Biochemist: How does a nanobody grip a surface where polar side chains, aromatic rings and exposed backbone sit together? Polar groups must trade water for well-placed partners, while rings need close packing. Our target is a bacterial DUF5615 domain-containing protein.

Target: MPHTVYLDDCSDDNLLIARIKQAGHDVISPRGIGTAGIDDRDHLEYAARHRLVLLTHNPQDFIDLHELWKMHERQHSGILLVYRDNNPSKDMTAADIVEALEKLLASGLPIENTVNTLNHWR

Starting nanobody: QVQLVESGGGLVQAGGSLRLSCAASGFTFSYSDTHWYRQAPGKEREWVAAIDWLNNSTHYADSVKGRFTISRDNAKNTVYLQMNSLKPEDTAVYYCNVLEYHRTNRENEYWGQGTQVTVSA

Computed backbone of the complex, before any changes:
């Protein structure tokens, strides 16, 4: 099965959702399942419980959660980080994000219980 | 001010080894991903190897896998590319590319000036 991507609130964007689907991956948005506005911790708990790969534009918050979870031997299905300057000429587009995701998946590197930065794969 | 300085290039016979260095000032590699690229005359720049900051995961282009090793020394603020079993087709200018990540969730990109590697038959 292709990976199912769960977006946090800052990543819940219609163009990104459309591009992920076009690439053949399932995607779940907080608006679509009624989790919009919940805390970052609760987003990660939802994604882990449902075996979803979490994608976020708020890297530091989820890096901190990952380290806390690792200290307590809690596991998740992967976290994908996107760094941005809110500058359209510099920021990754939805197409860039999906291309980076596909390169990461093709690499054979582990996703489960890891944090990966999609900018790295751009 | 941020600077990246590549060094360690030179002329070497096929089968030989070189170690390239990318030394940084003005930022630290501990919050940075590093890529090595190369560009041969008349060809497009091609990706060679990378090391990420979070997992210290390394990955390589198929053409260099098993021969090249990327590593990082945070105490010296330097990333290395160890190149073994060199072939004439490895001849190129090698560039260090760095993505620096910030706690404000922003990123910056830096490129070095390049170092020449020439592998003779």
């Amino acid at each position: 099965m292709p990976h199912t991507v769960y977006l946090d609130d800052c990543s819940d964007d219609n163009l990104l959702i459309a591009r992920i689907k076009q690439a053949g991956h399932d995607v779940i948005s907080p608006r679509g399942i009624g989790t919009a506005g919940i805390d970052d911790r609760d987003h990660l708990e939802y994604a882990a419980r449902h075996r979803l790969v979490l994608l976020t534009h708020n890297p530091q918050d989820f890096i901190d959660l990952h380290e806390l979870w690792k200290m307590h031997e809690r596991q998740h299905s992967g976290i994908l980080l996107v760094y941005r300057d809110n500058n359209p000429s510099k920021d990754m587009t939805a197409a860039d994000i999906v291309e980076a995701l596909e390169k990461l998946l093709a690499s054979g590197l582990p996703i489960e219980n890891t944090v990966n930065t999609l900018n790295h794969w751009r | 001010q941020v600077q990246l300085v590549e060094s360690g290039g030179g002329l070497v016979q096929a089968g030989g080894s070189l170690r390239l260095s990318c030394a940084a000032s003005g930022f630290t590699f501990s919050y940075s991903d590093t890529h090595w690229y190369r560009q041969a005359p008349g060809k497009e720049r091609e990706w060679v190897a990378a090391i990420d900051w979070l997992n210290n995961s390394t990955h390589y282009a198929d053409s260099v896998k098993g021969r090249f090793t990327i590593s990082r020394d945070n105490a010296k603020n330097t990333v290395y590319l160890q190149m073994n079993s060199l072939k004439p087709e490895d001849t190129a200018v090698y560039y260090c590319n760095v993505l620096e990540y910030h706690r404000t969730n922003r990123e910056n990109e830096y490129w070095g000036q390049g170092t020449q590697v020439t592998v003779s038959a």

Structural biologist: All structures and effects here are computed, by comparing predicted interfaces, and none is measured. Numbering runs sequentially along each chain, without antibody conventions, and edited residues are always the binder's.

Biochemist: Do Asp33 to Gly, Asn55 to Lys and Asn105 to Ser weaken binding?

Structural biologist: Yes, predicted binding falls sharply, with no reliable pose. Originally, Asp33 hydrogen-bonds to target His120, Asn55 to the backbone of target Val115, and Asn105 to that of target Gln60. Glycine has no side chain, and the other replacements change reach, so all three bonds may suffer.

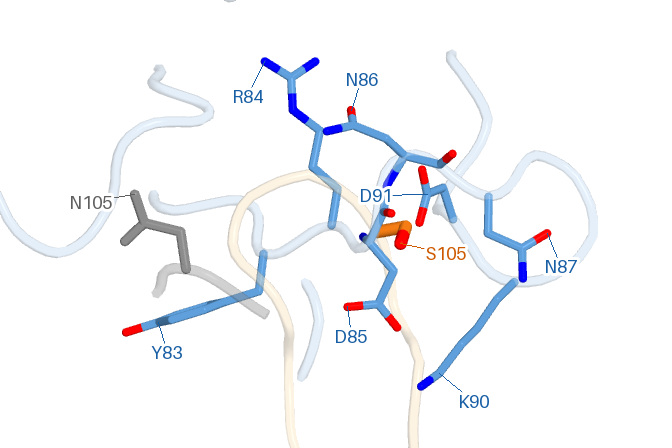
Asn105 to Ser, overlaid on the earlier pose near target Tyr83, Arg84 and Asp85, with the old side chain gray, the new orange and target residues blue. These views use one predicted model apiece and draw its polar contacts as dashes; the description keeps to bonds found in a majority of the models.

Biochemist: How does Ala50 to Gln with Asn108 to Trp compare with the running best?

Structural biologist: It is predicted to bind far more weakly, without a dependable placement. Ala50 only grazes target His120, and Asn108 target Lys90. Added bulk might crowd either spot, but such faint contacts explain little.

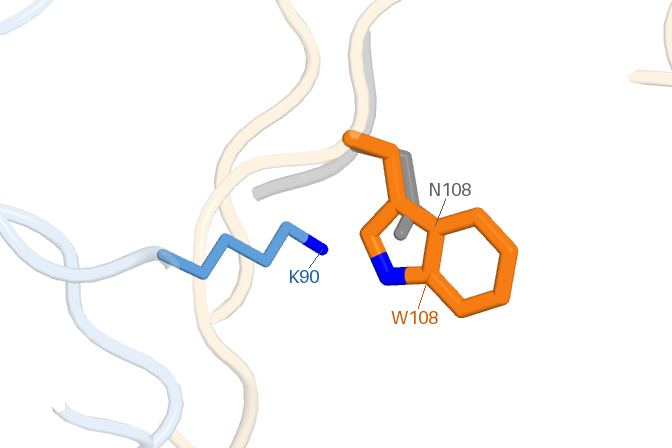
Asn108 to Trp, overlaid near target Lys90.

Biochemist: Do His35 to Asn and Arg103 to Leu improve binding?

Structural biologist: No, predicted binding is far worse and the pose uncertain. His35 lies against target His120 and hydrogen-bonds to its backbone, which shorter asparagine may not reach. Leucine also removes Arg103's long, charged chain from beside target Gln60.

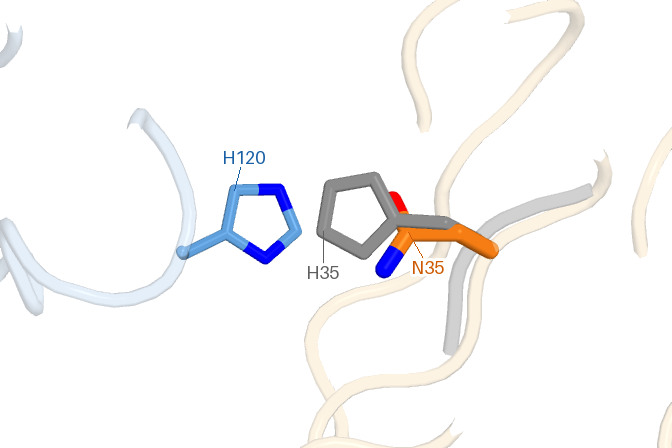
His35 to Asn, overlaid near target His120.

Biochemist: Do Leu99 to Asn and Arg103 to Ile weaken it?

Structural biologist: Yes, greatly in the prediction, which settles on no pose. Leu99 rests against target Asn119 and Arg103 against target Gln60. Both replacements offer less carbon chain, perhaps loosening CDR3, the third binding loop.

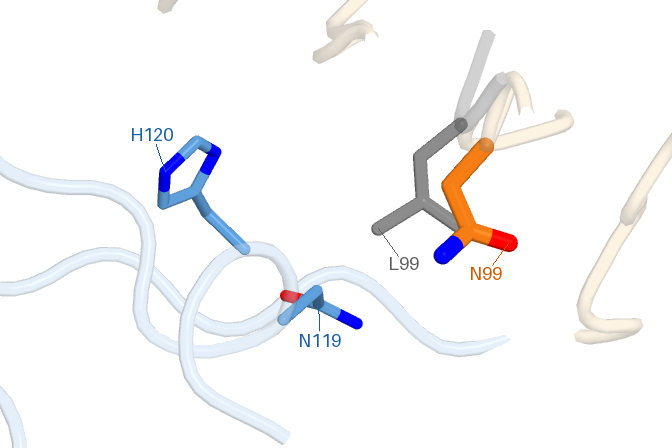
Leu99 to Asn, overlaid near target Asn119 and His120.

Biochemist: Describe the variant with Asp52 to Phe and Leu99 to Tyr.

Structural biologist: Its modelled binding is much weaker, its position unresolved. Asp52 brushes target Asn116 and His120, while Leu99 meets target Asn119. Two rigid rings may be hard to accommodate there.

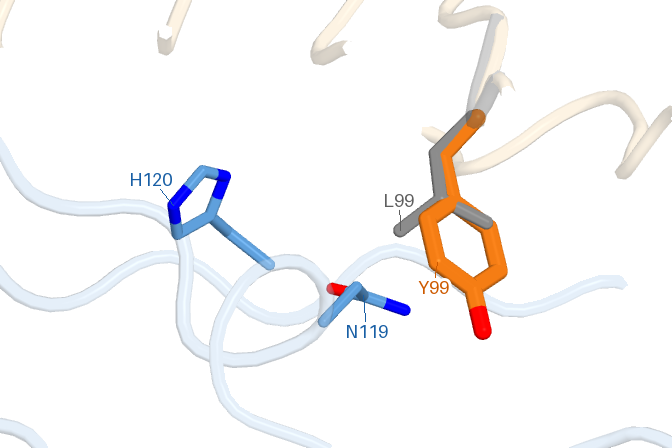
Leu99 to Tyr, overlaid near target Asn119 and His120.

Biochemist: Do Leu99 to Glu, Tyr101 to Leu and His102 to Arg help?

Structural biologist: No, expected binding is far worse, with no trustworthy pose. Tyr101 spans target Tyr83, Thr117 and Asn119, a broad contact that leucine probably cannot match. The new charges, beside target Asn119 and Tyr83, could also contribute.

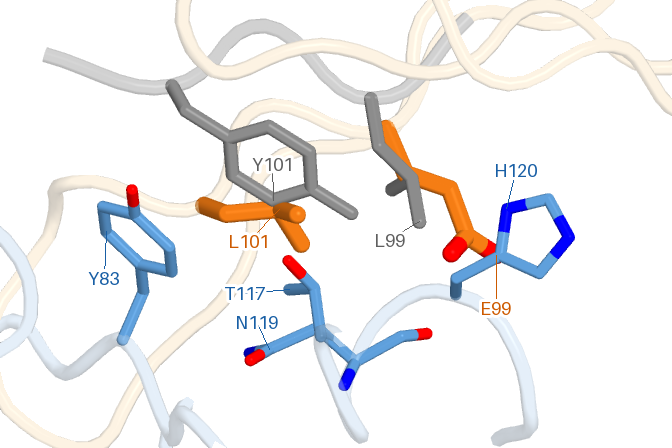
Tyr101 to Leu and Leu99 to Glu, overlaid near target Tyr83, Thr117, Asn119 and His120.

Biochemist: Do Asn55 to Met, Tyr101 to Phe and Asn108 to Leu weaken binding?

Structural biologist: Yes, the model predicts a large loss and cannot place the binder reliably. Each edit removes a polar group, and methionine cannot reproduce Asn55's hydrogen bond to target Val115.

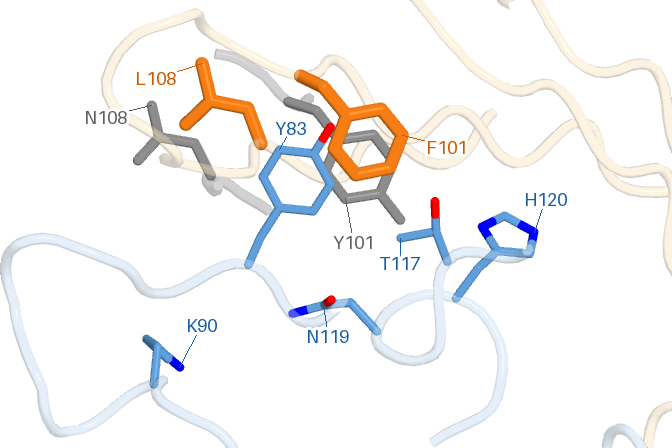
Tyr101 to Phe and Asn108 to Leu, with target Tyr83, Lys90, Thr117 and Asn119.

Biochemist: How does Tyr101 to Phe with His102 to Gly compare?

Structural biologist: Predicted binding is far weaker and the arrangement doubtful. Phenylalanine keeps the ring but lacks the hydroxyl. His102 only skims target Tyr83, though glycine could make the loop floppier. Either edit might be responsible.

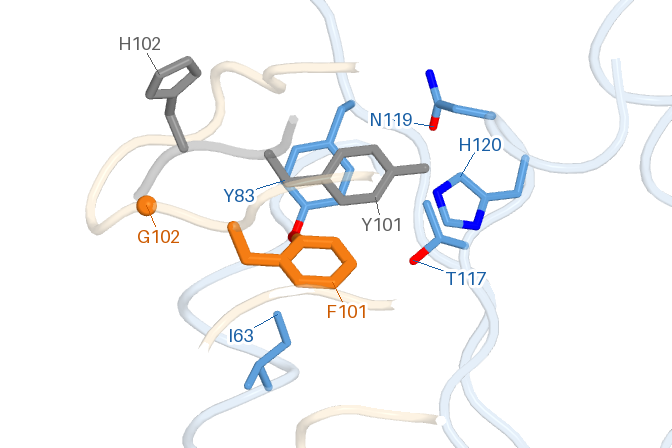
Tyr101 to Phe and His102 to Gly, with target Ile63, Tyr83, Thr117 and Asn119.

Biochemist: Do Ala50 to Leu, Thr58 to Arg and Asn105 to Asp improve binding?

Structural biologist: No, computed binding drops steeply, leaving no convincing pose. Ala50 and Thr58 hardly reach the target, but Asn105 nestles against target Asn58 and Pro59. Aspartate keeps its shape yet lacks the amide donor, possibly breaking the bond to target Gln60's backbone.

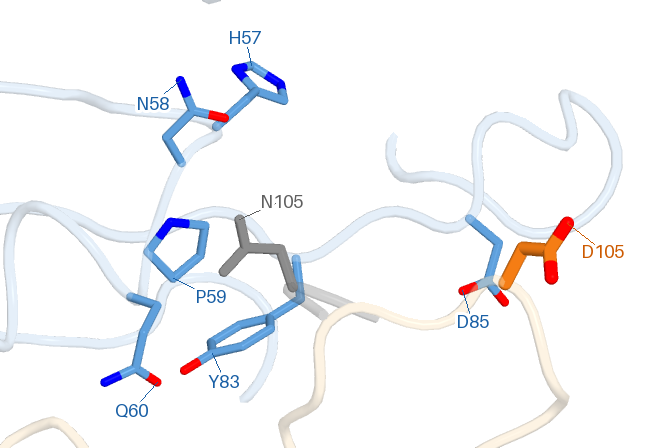
Asn105 to Asp, overlaid near target Asn58, Pro59 and Gln60.

Biochemist: Do Asp52 to Pro, Leu99 to Val and Arg103 to His weaken it?

Structural biologist: Yes, severely in the prediction, and no pose is secure. Proline may distort CDR2, while valine and histidine shorten the reach toward target Asn119 and Gln60. The starting design remains the running best.

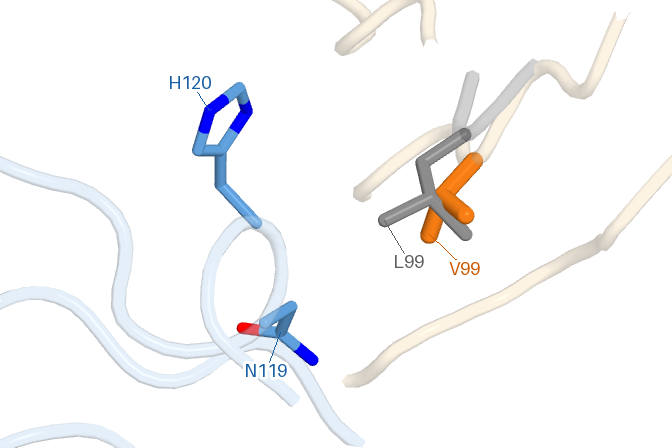
Leu99 to Val, overlaid near target Asn119 and His120.

Biochemist: Describe the variant with Leu99 to Lys, Glu107 to Met and Asn108 to Tyr.

Structural biologist: It is predicted to bind far more tightly and becomes the running best. Lys99 keeps the contact with target Asn119. Met107 gives up glutamate's salt bridge to target Arg122, but lies against target Tyr83 and Asn119 and pairs its backbone with target Arg84 and Asn86. Tyr108 packs against and hydrogen-bonds to that same Asn86.

Elsewhere, binder Trp53 and Arg106 gain hydrogen bonds to target Thr117 and the Asp85 backbone, while binder Asn55 loses its bond to target Val115. Closer seating of CDR3 plausibly outweighs the losses, though no single edit can be credited.

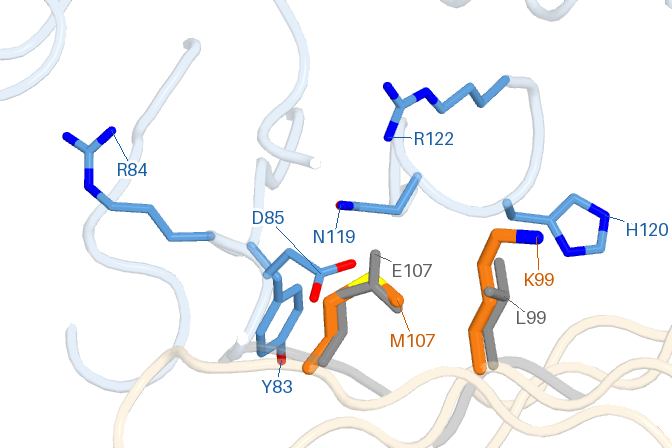
Glu107 to Met and Leu99 to Lys, with target Tyr83, Arg84, Asn119 and Arg122.

Biochemist: On that new background, do Asp33 to Ser, His59 to Val and Arg106 to Tyr improve binding?

Structural biologist: No, predicted binding is worse. Ser33 still touches target His120, Val59 target Trp121, and Tyr106 target Arg84 and Asp85. However, the hydrogen bonds to target His120 from position 33 and to the target Asp85 backbone disappear, suggesting that packing alone cannot replace them.

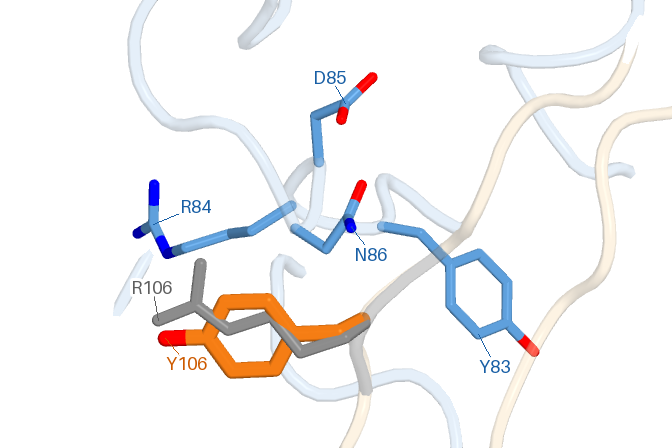
Arg106 to Tyr, with target Arg84, Asp85 and Asn86.

Biochemist: Do Asn55 to Tyr, Tyr101 to Leu and Tyr108 to His weaken it?

Structural biologist: Yes, expected binding falls heavily, without a credible pose. Asn55 now only brushes target Asn116, but the other edits shrink the tyrosines covering target Tyr83 and Asn86, possibly unseating CDR3.

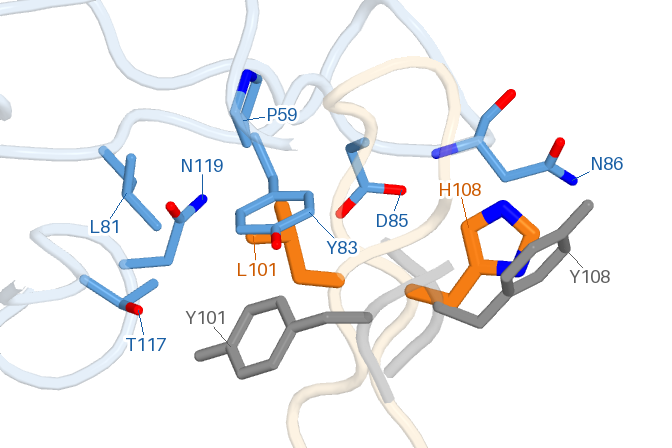
Tyr101 to Leu and Tyr108 to His, overlaid near target Tyr83, Asn86, Thr117 and Asn119.

Biochemist: How does the variant with Asp33 to Ser, Tyr101 to Leu and Arg103 to Trp compare?

Structural biologist: Modelled binding is much weaker and the placement unreliable. Ser33 previously allowed a pose, so suspicion falls more on losing Tyr101's ring or putting bulky tryptophan beside target Gln60.

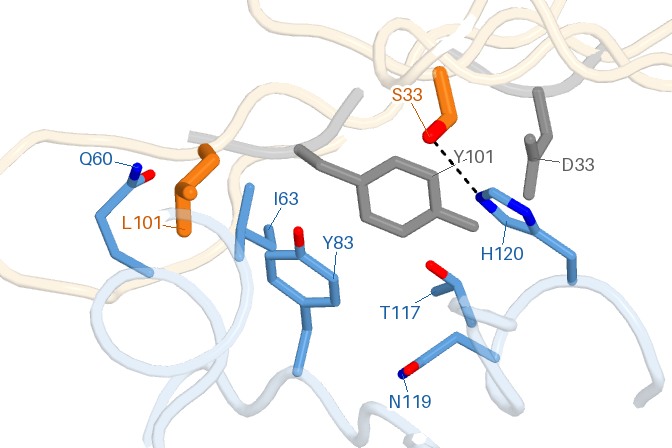
Tyr101 to Leu and Asp33 to Ser, with target Tyr83, Thr117, Asn119 and His120.

Biochemist: Do Ser57 to Val, Asn105 to Leu and Met107 to Glu help?

Structural biologist: No, predicted binding is far worse, with no settled pose. Ser57 touches target Leu109, and Asn105 now hydrogen-bonds to target Asn58 as well as Gln60. Leucine's side chain can do neither, and glutamate returns a charge to where methionine packs against target Tyr83.

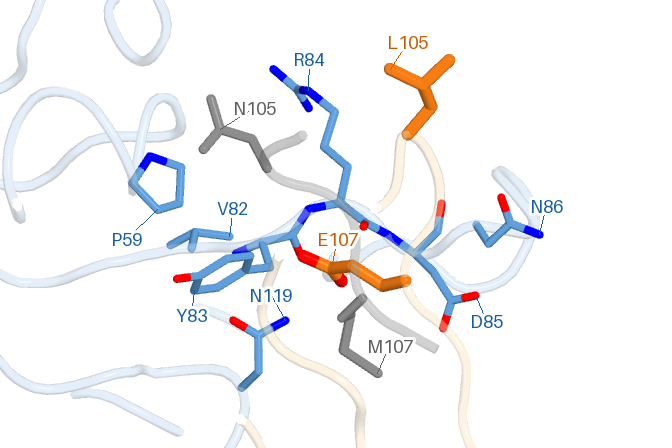
Asn105 to Leu and Met107 to Glu, overlaid near target Pro59, Tyr83, Arg84 and Asn119.

Biochemist: Do Tyr101 to Phe and Tyr108 to Asp weaken binding?

Structural biologist: Yes, by a large predicted margin. Asp108 preserves the contacts with target Asn86, but Phe101 loses target Asn119 while keeping Tyr83 and Thr117. Binder His35 and Trp53 lose their hydrogen bonds, and Ser57 leaves target Leu109. Tyr101's hydroxyl may help position the wider interface, although it is never removed alone.

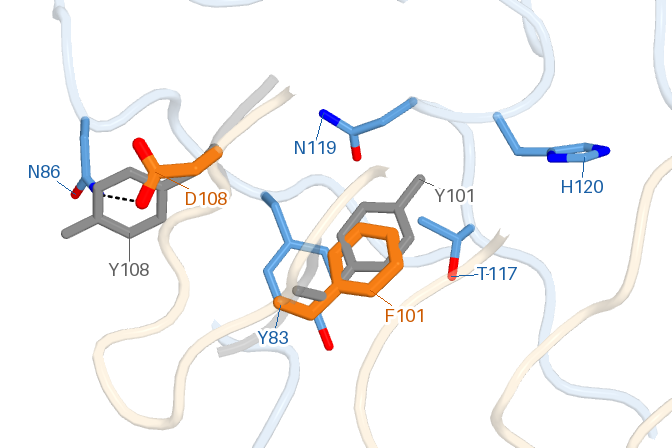
Tyr101 to Phe and Tyr108 to Asp, with target Tyr83, Asn86, Thr117 and Asn119.

Biochemist: Describe the variant with Ile51 to Thr, Ser57 to Ile and His102 to Val.

Structural biologist: Computed binding is far weaker, the pose undetermined. Ile51 and His102 scarcely meet the target, and isoleucine would seem to suit target Leu109. The contacts don't explain this loss.

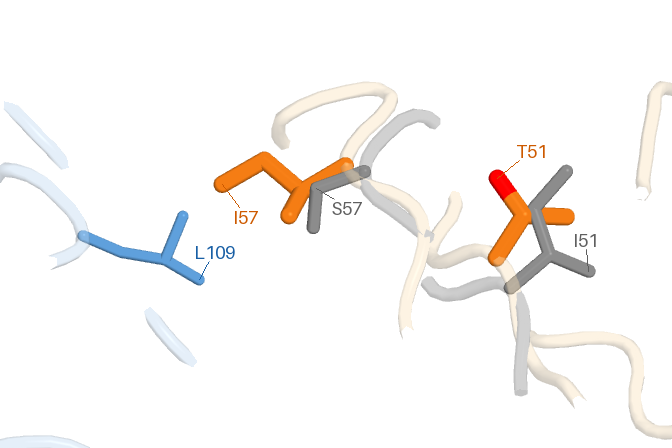
Ser57 to Ile and Ile51 to Thr, with target Leu109.

Biochemist: Do Tyr31 to Asn and Ser57 to Asn improve binding?

Structural biologist: Yes, predicted binding improves, and both are kept. Position 31 has no persistent target contact either way, and Asn57 touches target Leu109 as serine did. Binder Trp53 gains packing against target Tyr83, and Asn55 recovers its bond to target Val115's backbone, suggesting an indirect adjustment of CDR2.

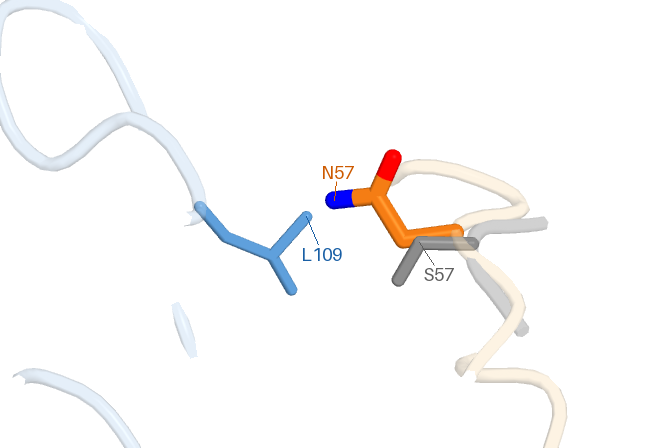
Ser57 to Asn, with target Leu109.

Biochemist: Which design is best overall?

Structural biologist: That one, carrying Asn31, Asn57, Lys99, Met107 and Tyr108. Its interface is confidently modelled, with predicted binding far better than the start.

Final nanobody: QVQLVESGGGLVQAGGSLRLSCAASGFTFSNSDTHWYRQAPGKEREWVAAIDWLNNNTHYADSVKGRFTISRDNAKNTVYLQMNSLKPEDTAVYYCNVKEYHRTNRMYEYWGQGTQVTVSA

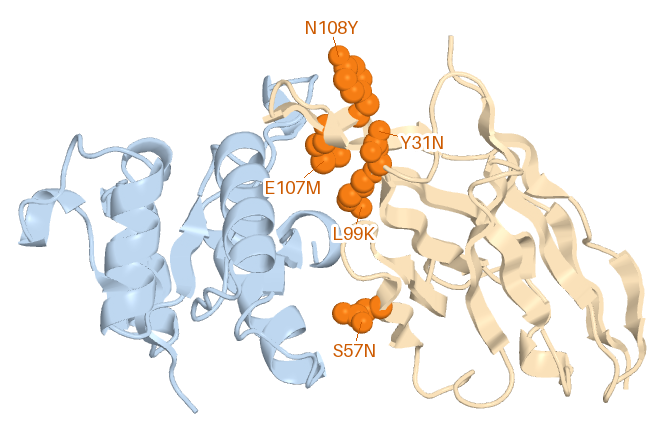
The final complex, target pale blue and binder pale orange, with side chains changed from the start as orange spheres.

Biochemist: What does this target want from a binder?

Structural biologist: The predictions favor hydrogen bonds backed by packing. Around target His120, keep the polar side chains of binder Asp33, His35 and His59. In CDR2, keep aromatic Trp53 against target Ile63 and Tyr83, and Asn55's amide at the target Val115 backbone.

In CDR3, they favor Tyr101 across target Tyr83, Thr117 and Asn119, Asn105's amide near target Gln60, and long Arg103 and Arg106. Lys99, uncharged Met107 and aromatic Tyr108 work as a set, alongside target Asn119 and the loop from Arg84 to Asn86.

Avoid stripping hydrogen-bonding groups, replacing binder Tyr101, Arg103 or Asn105, or putting branched hydrophobic residues at binder position 57. Since every step combines edits, these single-position preferences remain inferences.